The target is a DUF1905 domain-containing protein from Methylophilus.

Target sequence: MDGLSYSFNDVIKLWVGSKSTWHYVSLPLAMSDEIHTLSQYHQTKRRGWGAVKVDVAVQGQQWQTSIFPAFEDGRYALFLKADIRKQLGIAAGSEIAVTLTLLW

Starting nanobody, numbered sequentially along its chain: EVQLVESGGGVVQPGRSLRLSCAASGFAFSKKAMHWVRQAPGKGLEWIGNIFYNGNTNYNPSLKSLVTISRDDSTNTLYLQMNSLRAEDTAIYYCAKLNALEIILGGTFSGDYWGKGTLVTVSS

A model of the two together, with the target as the first chain:
Amino acid sequence: MDGLSYSFNDVIKLWVGSKSTWHYVSLPLAMSDEIHTLSQYHQTKRRGWGAVKVDVAVQGQQWQTSIFPAFEDGRYALFLKADIRKQLGIAAGSEIAVTLTLLW
Amino acid sequence: EVQLVESGGGVVQPGRSLRLSCAASGFAFSKKAMHWVRQAPGKGLEWIGNIFYNGNTNYNPSLKSLVTISRDDSTNTLYLQMNSLRAEDTAIYYCAKLNALEIILGGTFSGDYWGKGTLVTVSS
């Protein structure tokens, strides 16, 4: 059913918003284009803003979340919540290796 | 000076189609994601969709079958095609350069640049 997995590295960055600060990594452009194309093929009707549900693996920990097409060129962002960052010992400036598995 | 100027609004009968245009100037339009947003009388802002500079689009799920967003980078023009218009589609339609992270994370339509809007009235 699902099973397409993607791996990439990125440095965790901060986005300072009007209400809060968010930690994120971005997916490479070519990977993002493929995921966008596949998402149009599969029905994800209940998720707005182009969200795509994924299983994430980093440093031996797994969790489910959504990625969002947040950038001008259509690249997706993966947001890293505070409890996950504390569990993994990671912060802005950390380089992490991420594996995503698409969940339709 | 950044400008976004919508056109193509007006009175249209239910069931008809309408194409709105947005002429952009004063910034690198071909390098920016662009958005359409509308505001019905007495209502809040409603996001219609966006188009990234590579041409990929995302739409508000409730409007997906009714609208198509396109862009022409050679003329710096953003388009909104609306089909099968209903009275509830009466609204001021804005083109905008928005901050996607503010929308996704904060639920606000904070953005860099907004047009003045064009009124669409769907009325028999």
């Amino acid at each position: 059913m699902d099973g397409l997995s993607y791996s990439f590295n990125d440095v965790i960055k901060l986005w300072v918003g009007s209400k809060s600060t968010w930690h994120y990594v971005s997916l490479p452009l070519a990977m993002s284009d493929e995921i966008h194309t596949l998402s149009q093929y599969h029905q994800t009707k209940r998720r707005g803003w182009g969200a795509v549900k994924v299983d994430v693996a980093v440093q031996g920990q797994q969790w489910q979340t959504s990625i969002f097409p947040a950038f001008e060129d259509g690249r997706y962002a993966l947001f890293l919540k505070a409890d996950i960052r504390k569990q993994l010992g990671i912060a802005a400036g950390s380089e992490i290796a991420v594996t995503l598995t698409l969940l339709w | 000076e950044v400008q976004l100027v919508e056109s193509g609004g007006g009175v249209v009968q239910p069931g008809r189609s309408l194409r709105l245009s947005c002429a952009a100037s004063g910034f690198a339009f071909s390098k920016k994601a662009m958005h359409w947003v509308r505001q019905a009388p007495g209502k809040g802002l409603e996001w219609i969709g966006n188009i990234f500079y590579n041409g990929n689009t995302n739409y508000n799920p409730s409007l997906k079958s009714l609208v198509t967003i396109s862009r022409d980078d050679s003329t710096n023009t953003l388009y909104l095609q609306m089909n099968s218009l209903r009275a509830e589609d009466t609204a001021i339609y804005y083109c905008a350069k928005l901050n996607a992270l503010e929308i996704i994370l904060g639920g606000t339509f904070s953005g860099d640049y907004w047009g003045k809007g064009t009124l669409v009235t769907v009325s028999s």

All structures and binding effects described here are computed, not measured.

## Step 1: position 32

Lys32Asn replaces a positive charge in the binder's CDR1 with a shorter, neutral amide. The starting design, the first incumbent, has no reliable pose, so the lysine's contacts are unknown. The predicted effect is a looser hold on the target. The variant cannot be placed either, leaving the loss unexplained, and it is dropped.

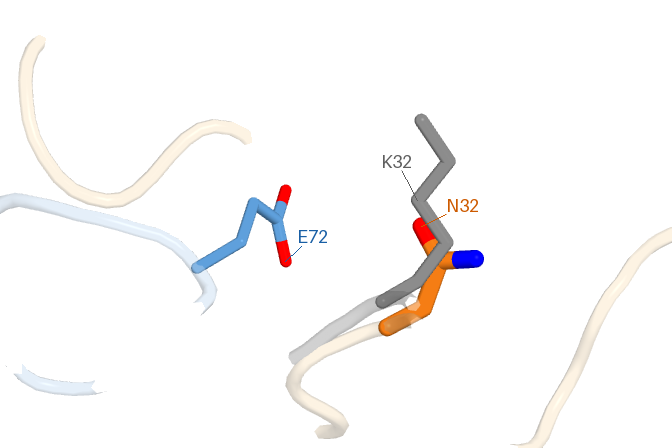
Lys32Asn is shown with target Glu72, with the old side chain in gray, the new one in orange and the target in blue. The close-ups each come from a single predicted structure, whose polar contacts are dashed; the text follows the consensus of the predictions, so the two can differ.

## Step 2: position 105

Leu105Met substitutes an unbranched side chain for a CDR3 leucine whose partners are unresolved. With this edit, the binder is expected to bind about as before. The pose remains uncertain, and the incumbent stays.

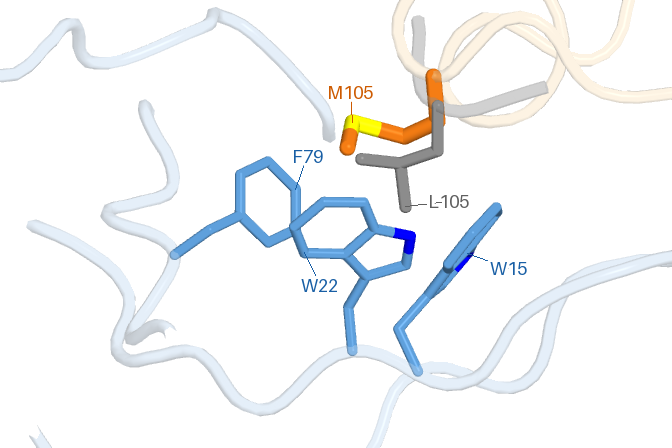
Leu105Met is shown with target Trp15, Trp22 and Phe79.

## Step 3: positions 33 and 100

Ala33Arg+Ala100Val enlarges two alanines, in CDR1 and CDR3, neither with assignable contacts. The modelled complex seems more loosely bound. No dependable pose emerges to suggest which edit is responsible, and both are discarded.

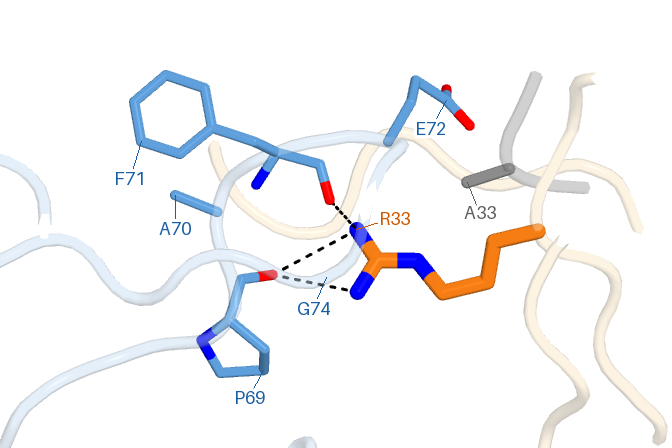
Ala33Arg is shown with target Pro69, Ala70, Phe71, Glu72 and Gly74.

## Step 4: position 33

Ala33Lys alters the same unplaced CDR1 alanine on its own. The computed hold on the target is looser, so alanine stays. Lysine and arginine are both long and cationic, and such side chains may suit this position poorly, but there are no reliable contacts to confirm it.

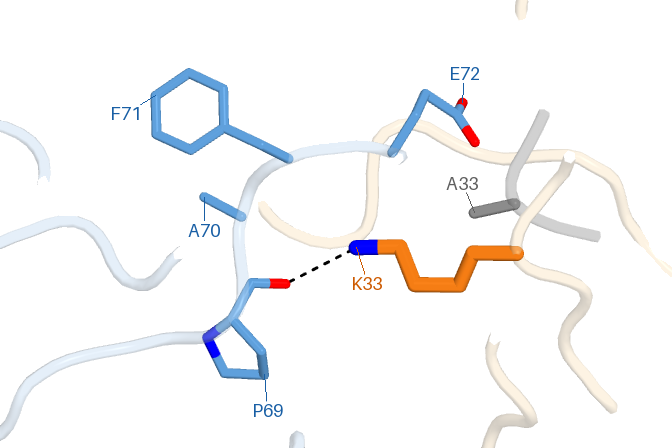
Ala33Lys is shown with target Pro69, Ala70, Phe71 and Glu72.

## Step 5: positions 100 and 103

Ala100Leu+Ile103Met changes two CDR3 residues with no established partners. With this pair, the binder is predicted to bind more avidly, and the variant becomes the incumbent. It adopts a well-defined pose, with Leu100 against target Ala70 and Phe71, and Met103 against target Trp49. Nonpolar packing on these two target loops plausibly anchors CDR3, although neither edit can be credited separately.

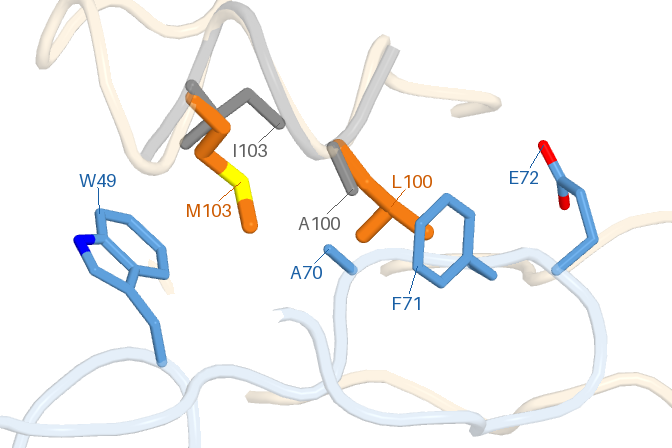
Ala100Leu+Ile103Met is shown with target Trp49, Ala70, Phe71 and Glu72.

## Step 6: positions 104 and 105

Ile104Met+Leu105Val also lies in CDR3. In the incumbent, Ile104 contacts target Trp49, Phe68 and Ala70, while Leu105 meets target Trp15, Trp22 and Phe79. With both edits, the predicted complex seems more loosely bound, and the pair is rejected. The pose becomes uncertain again. These largely aromatic surfaces may need the shape of isoleucine, the reach of leucine, or both.

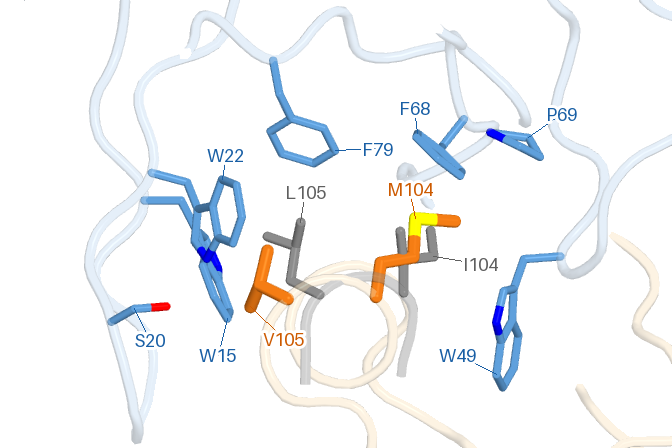
Ile104Met+Leu105Val is shown with target residues including Trp15, Trp22, Trp49, Phe68 and Phe79.

## Step 7: positions 33 and 100

Ala33Gly+Leu100Gly removes two binder side chains. Ala33 hydrogen-bonds through its backbone to target Glu72, and Leu100 rests on target Ala70 and Phe71. The predicted hold is far looser, and the incumbent stands. The binder can no longer be placed with confidence. Lost packing and greater loop flexibility are both plausible causes, and the two edits' shares are unknown.

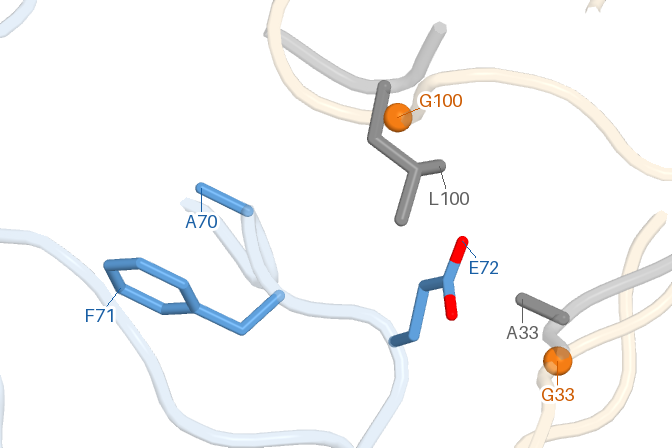
Ala33Gly+Leu100Gly is shown with target Ala70, Phe71 and Glu72.

## Step 8: position 101

Leu101Met replaces a CDR3 leucine that touches target Trp15, Ala70 and Phe79. With this edit, the binder is expected to bind far more avidly, and it is carried forward. Met101 keeps those partners and adds target Tyr24 and Phe71. Its longer, flexible chain probably reaches further among the aromatic rings, which also pair well with a polarizable sulfur.

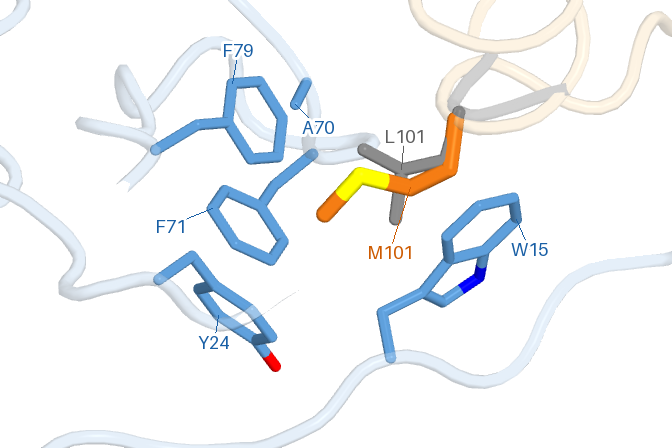
Leu101Met is shown with target Trp15, Tyr24, Ala70, Phe71 and Phe79.

## Step 9: position 57

Thr57Tyr enlarges a CDR2 residue whose backbone hydrogen-bonds to target His36. The modelled complex seems about as tightly bound, and threonine is retained. Tyr57 makes the same bond, consistent with a main-chain contact that depends little on the side chain.

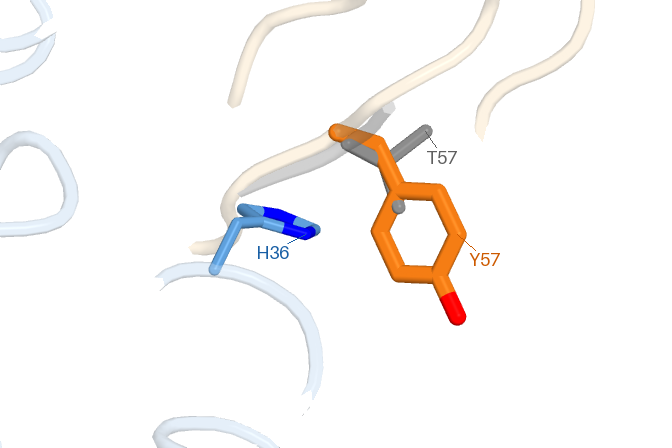
Thr57Tyr is shown with target His36.

## Step 10: position 104

Ile104Leu moves the branch point of the side chain lying against target Trp49, Phe68 and Ala70. The computed effect is a looser hold, so the edit is dropped.

Leucine keeps these partners, but CDR2 loses contacts. Binder Phe52 leaves target Phe71, and binder Tyr53 and Asn54 lose their hydrogen bonds to the backbones of target Glu72 and Asp73, respectively. A small change of shape in CDR3 may shift how the whole binder sits.

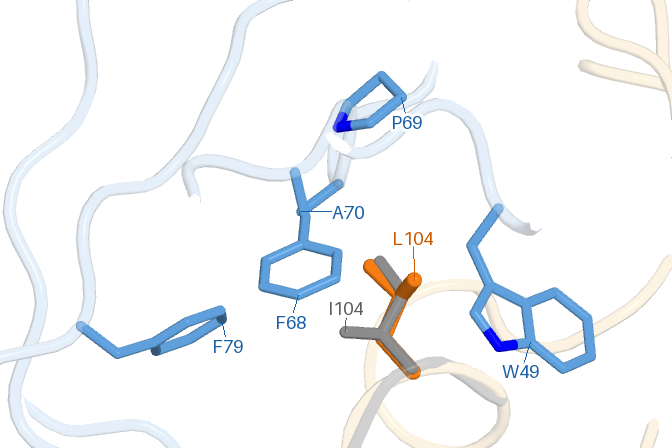
Ile104Leu is shown with target Trp49, Phe68, Pro69, Ala70 and Phe79.

## Step 11: position 101

Met101Ile puts a beta-branched residue where methionine contacts target Trp15, Tyr24, Ala70, Phe71 and Phe79. With it, the binder is predicted to bind less avidly, and methionine stays. Ile101 reaches only target Trp15 and Phe79, suggesting that it is too short and stiff to span this patch.

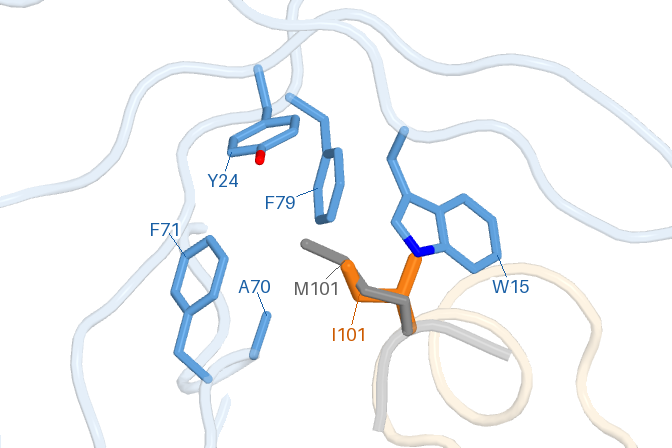
Met101Ile is shown with target Trp15, Tyr24, Ala70, Phe71 and Phe79.

## Step 12: position 101

Met101Trp introduces an indole where methionine lies in that same aromatic patch. The computed complex seems more loosely bound, and the incumbent is unchanged. Trp101 retains all of methionine's partners and adds a hydrogen bond to the backbone of target Ala70, so the contacts alone do not explain the loss. The rigid, bulky ring may fit only with strain.

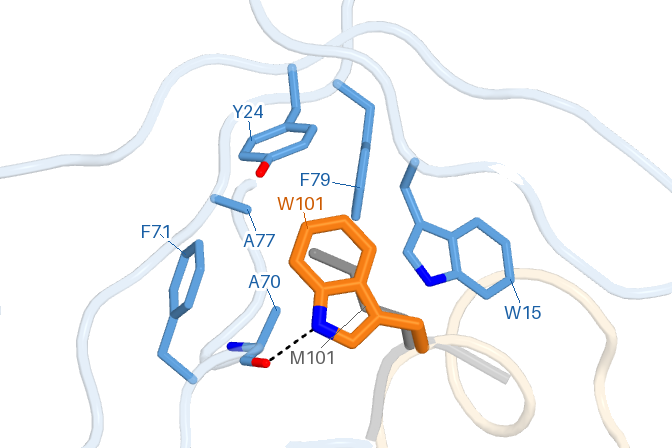
Met101Trp is shown with target Trp15, Tyr24, Ala70, Phe71, Ala77 and Phe79.

## Step 13: position 52

Phe52Trp enlarges a CDR2 ring that lies along target Pro69, Phe71, Glu72, Asp73 and Gly74. The predicted hold is looser, and phenylalanine is kept.

Trp52 gains a hydrogen bond to the backbone of target Phe71 but packs against only Pro69, Glu72 and Gly74. Binder Tyr53 and Asn54 lose their bonds to the target backbone, and binder Asn58 parts from target Gly50. The larger ring probably displaces its CDR2 neighbors.

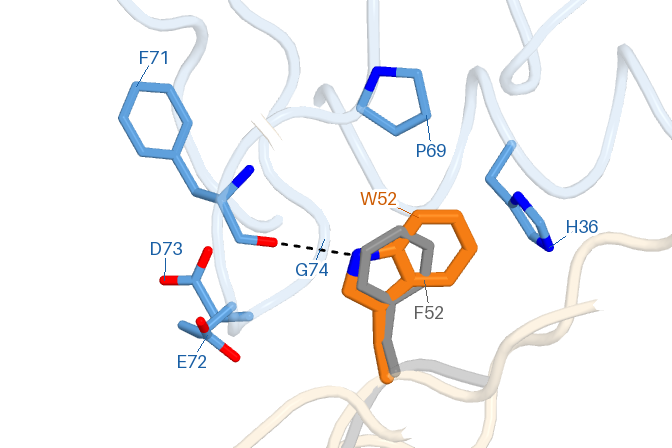
Phe52Trp is shown with target His36, Pro69, Phe71, Glu72, Asp73 and Gly74.

## Step 14: position 53

Tyr53Thr shrinks a CDR2 residue that touches target Glu72 and Asp73 and shares a backbone-to-backbone hydrogen bond with Glu72. With this edit, the binder is expected to bind more avidly, making it the incumbent.

Thr53 keeps the bond and packing with target Glu72 and adds a hydrogen bond to that residue's backbone. A hydroxyl held close to the main chain may be worth more than what is lost: the ring's contact with target Asp73 and a bond from binder Asn54 to target Asp33.

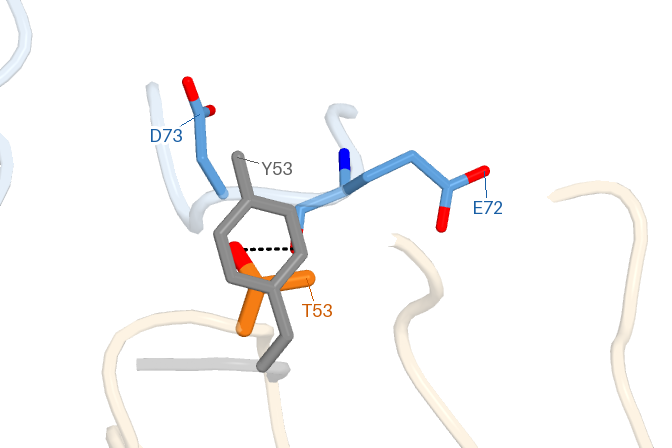
Tyr53Thr is shown with target Glu72 and Asp73.

## Step 15: position 56

Asn56Pro replaces a CDR2 amide that hydrogen-bonds to Asp33 and touches His36, both in a target helix. The modelled complex seems about as tightly bound, and the edit is not adopted. Pro56 keeps only the contact with target His36. The lost bond may contribute little, or proline's rigidity may compensate for it.

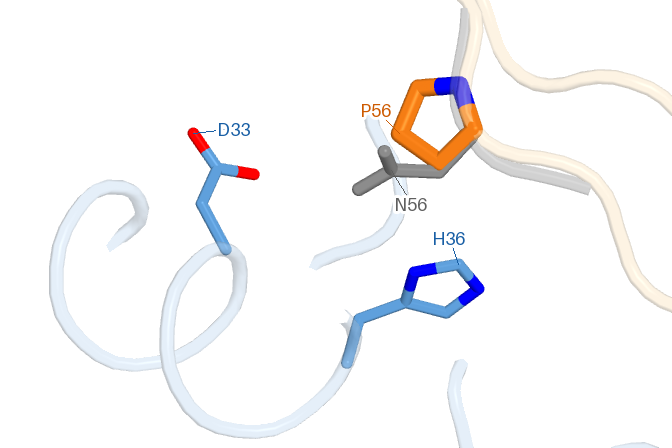
Asn56Pro is shown with target Asp33 and His36.

## Step 16: position 104

Ile104Phe places an aromatic ring where isoleucine meets target Trp49, Phe68 and Ala70. The computed hold is looser, so isoleucine remains. Phe104 keeps those partners and adds target Pro69, so lost contacts are not the explanation. As with leucine, shape appears to matter more than nonpolar character alone.

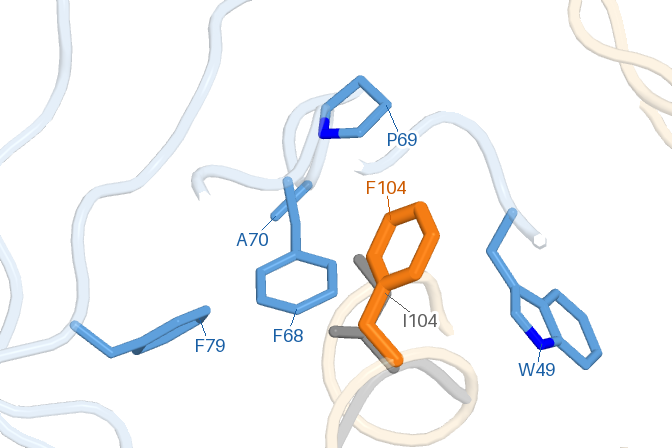
Ile104Phe is shown with target Trp49, Phe68, Pro69, Ala70 and Phe79.

## Step 17: position 58

Asn58Val makes a CDR2 residue that rests on target Gly50 nonpolar. With this edit, the binder is predicted to bind more avidly, and the variant takes over as incumbent. Val58 touches target Trp49 as well as Gly50. Its methyl groups probably suit the indole better than an amide, which is costly to strip of water.

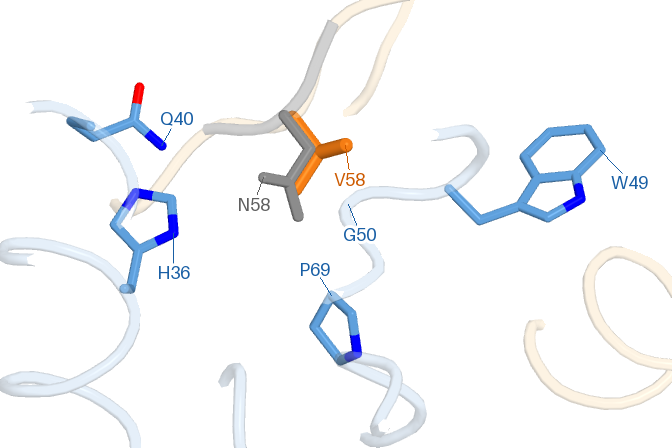
Asn58Val is shown with target His36, Gln40, Trp49, Gly50 and Pro69.

## Step 18: positions 52 and 97

Phe52Val+Lys97Tyr alters CDR2 and CDR3. In the incumbent, Phe52 contacts target Pro69, Phe71, Glu72 and Gly74, and Lys97 forms a salt bridge with target Glu72. The predicted complex seems far more loosely bound, and both edits are discarded.

Val52 loses target Pro69 and Phe71 while gaining Asp73, and Tyr97 only grazes target Glu72. Binder Asn54 also loses its bond to the backbone of target Asp73. The missing salt bridge and reduced packing may both contribute, but their effects cannot be separated.

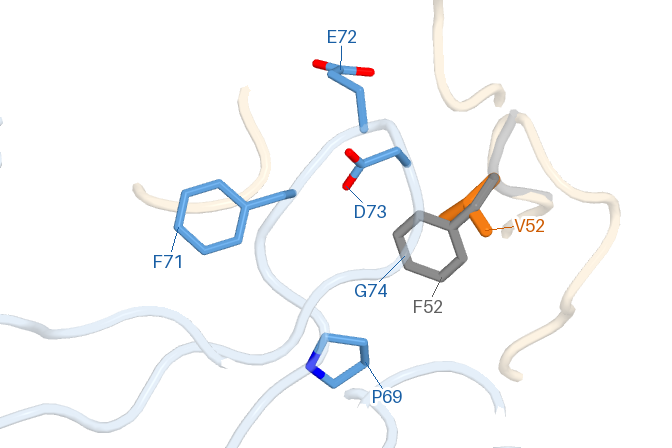
Phe52Val is shown with target Pro69, Phe71, Glu72, Asp73 and Gly74.

## The resulting design

The best design carries Tyr53Thr+Asn58Val+Ala100Leu+Leu101Met+Ile103Met. It has a confidently modelled interface and is predicted to bind far more tightly than the start.

Final sequence: EVQLVESGGGVVQPGRSLRLSCAASGFAFSKKAMHWVRQAPGKGLEWIGNIFTNGNTVYNPSLKSLVTISRDDSTNTLYLQMNSLRAEDTAIYYCAKLNLMEMILGGTFSGDYWGKGTLVTVSS

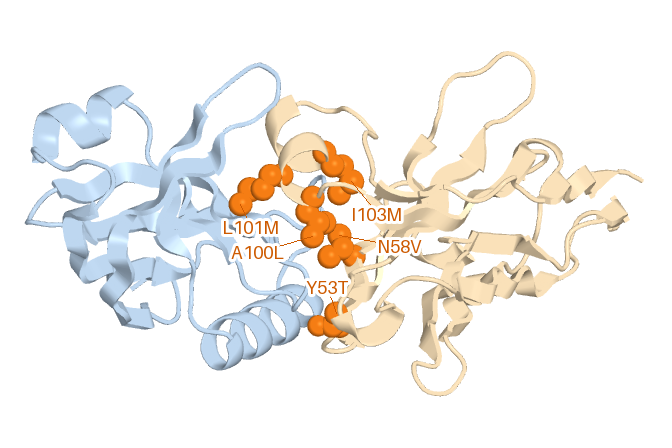
The whole final complex is shown with the target in pale blue, the binder in pale orange and the side chains that differ from the start as orange spheres.

The predictions favor a nonpolar CDR3 shaped to the target's aromatic residues. The clearest preferences are flexible methionine at binder position 101, among target Trp15, Tyr24, Phe71 and Phe79, and isoleucine at 104, against target Trp49 and Phe68. Binder Leu100 and Met103 are supported as a pair, and Leu105 covers target Trp15, Trp22 and Phe79. A small nonpolar residue is favored at binder position 58, where valine joins binder Trp47 and Phe109 around target Trp49.

They also favor a close fit to the target loop around Glu72. The binder supplies a phenyl ring at 52, a short hydroxyl side chain at 53, a hydrogen bond from Asn54 and a small alanine at 33. Its Lys97 provides the opposite charge to target Glu72, although it is never varied alone. Binder positions 56 and 57 appear more tolerant.

The predictions disfavor a long cationic residue at binder position 33, asparagine at 32, glycines at 33 and 100 together, tryptophan at 52 or 101, branched chains at 101, and leucine or phenylalanine at 104. They also weigh against giving up the ring at 52 together with the charge at 97. Added bulk or an extra hydrogen bond is not enough in these models: the favored side chains fit their own site while preserving CDR2's hydrogen bonds to the target backbone.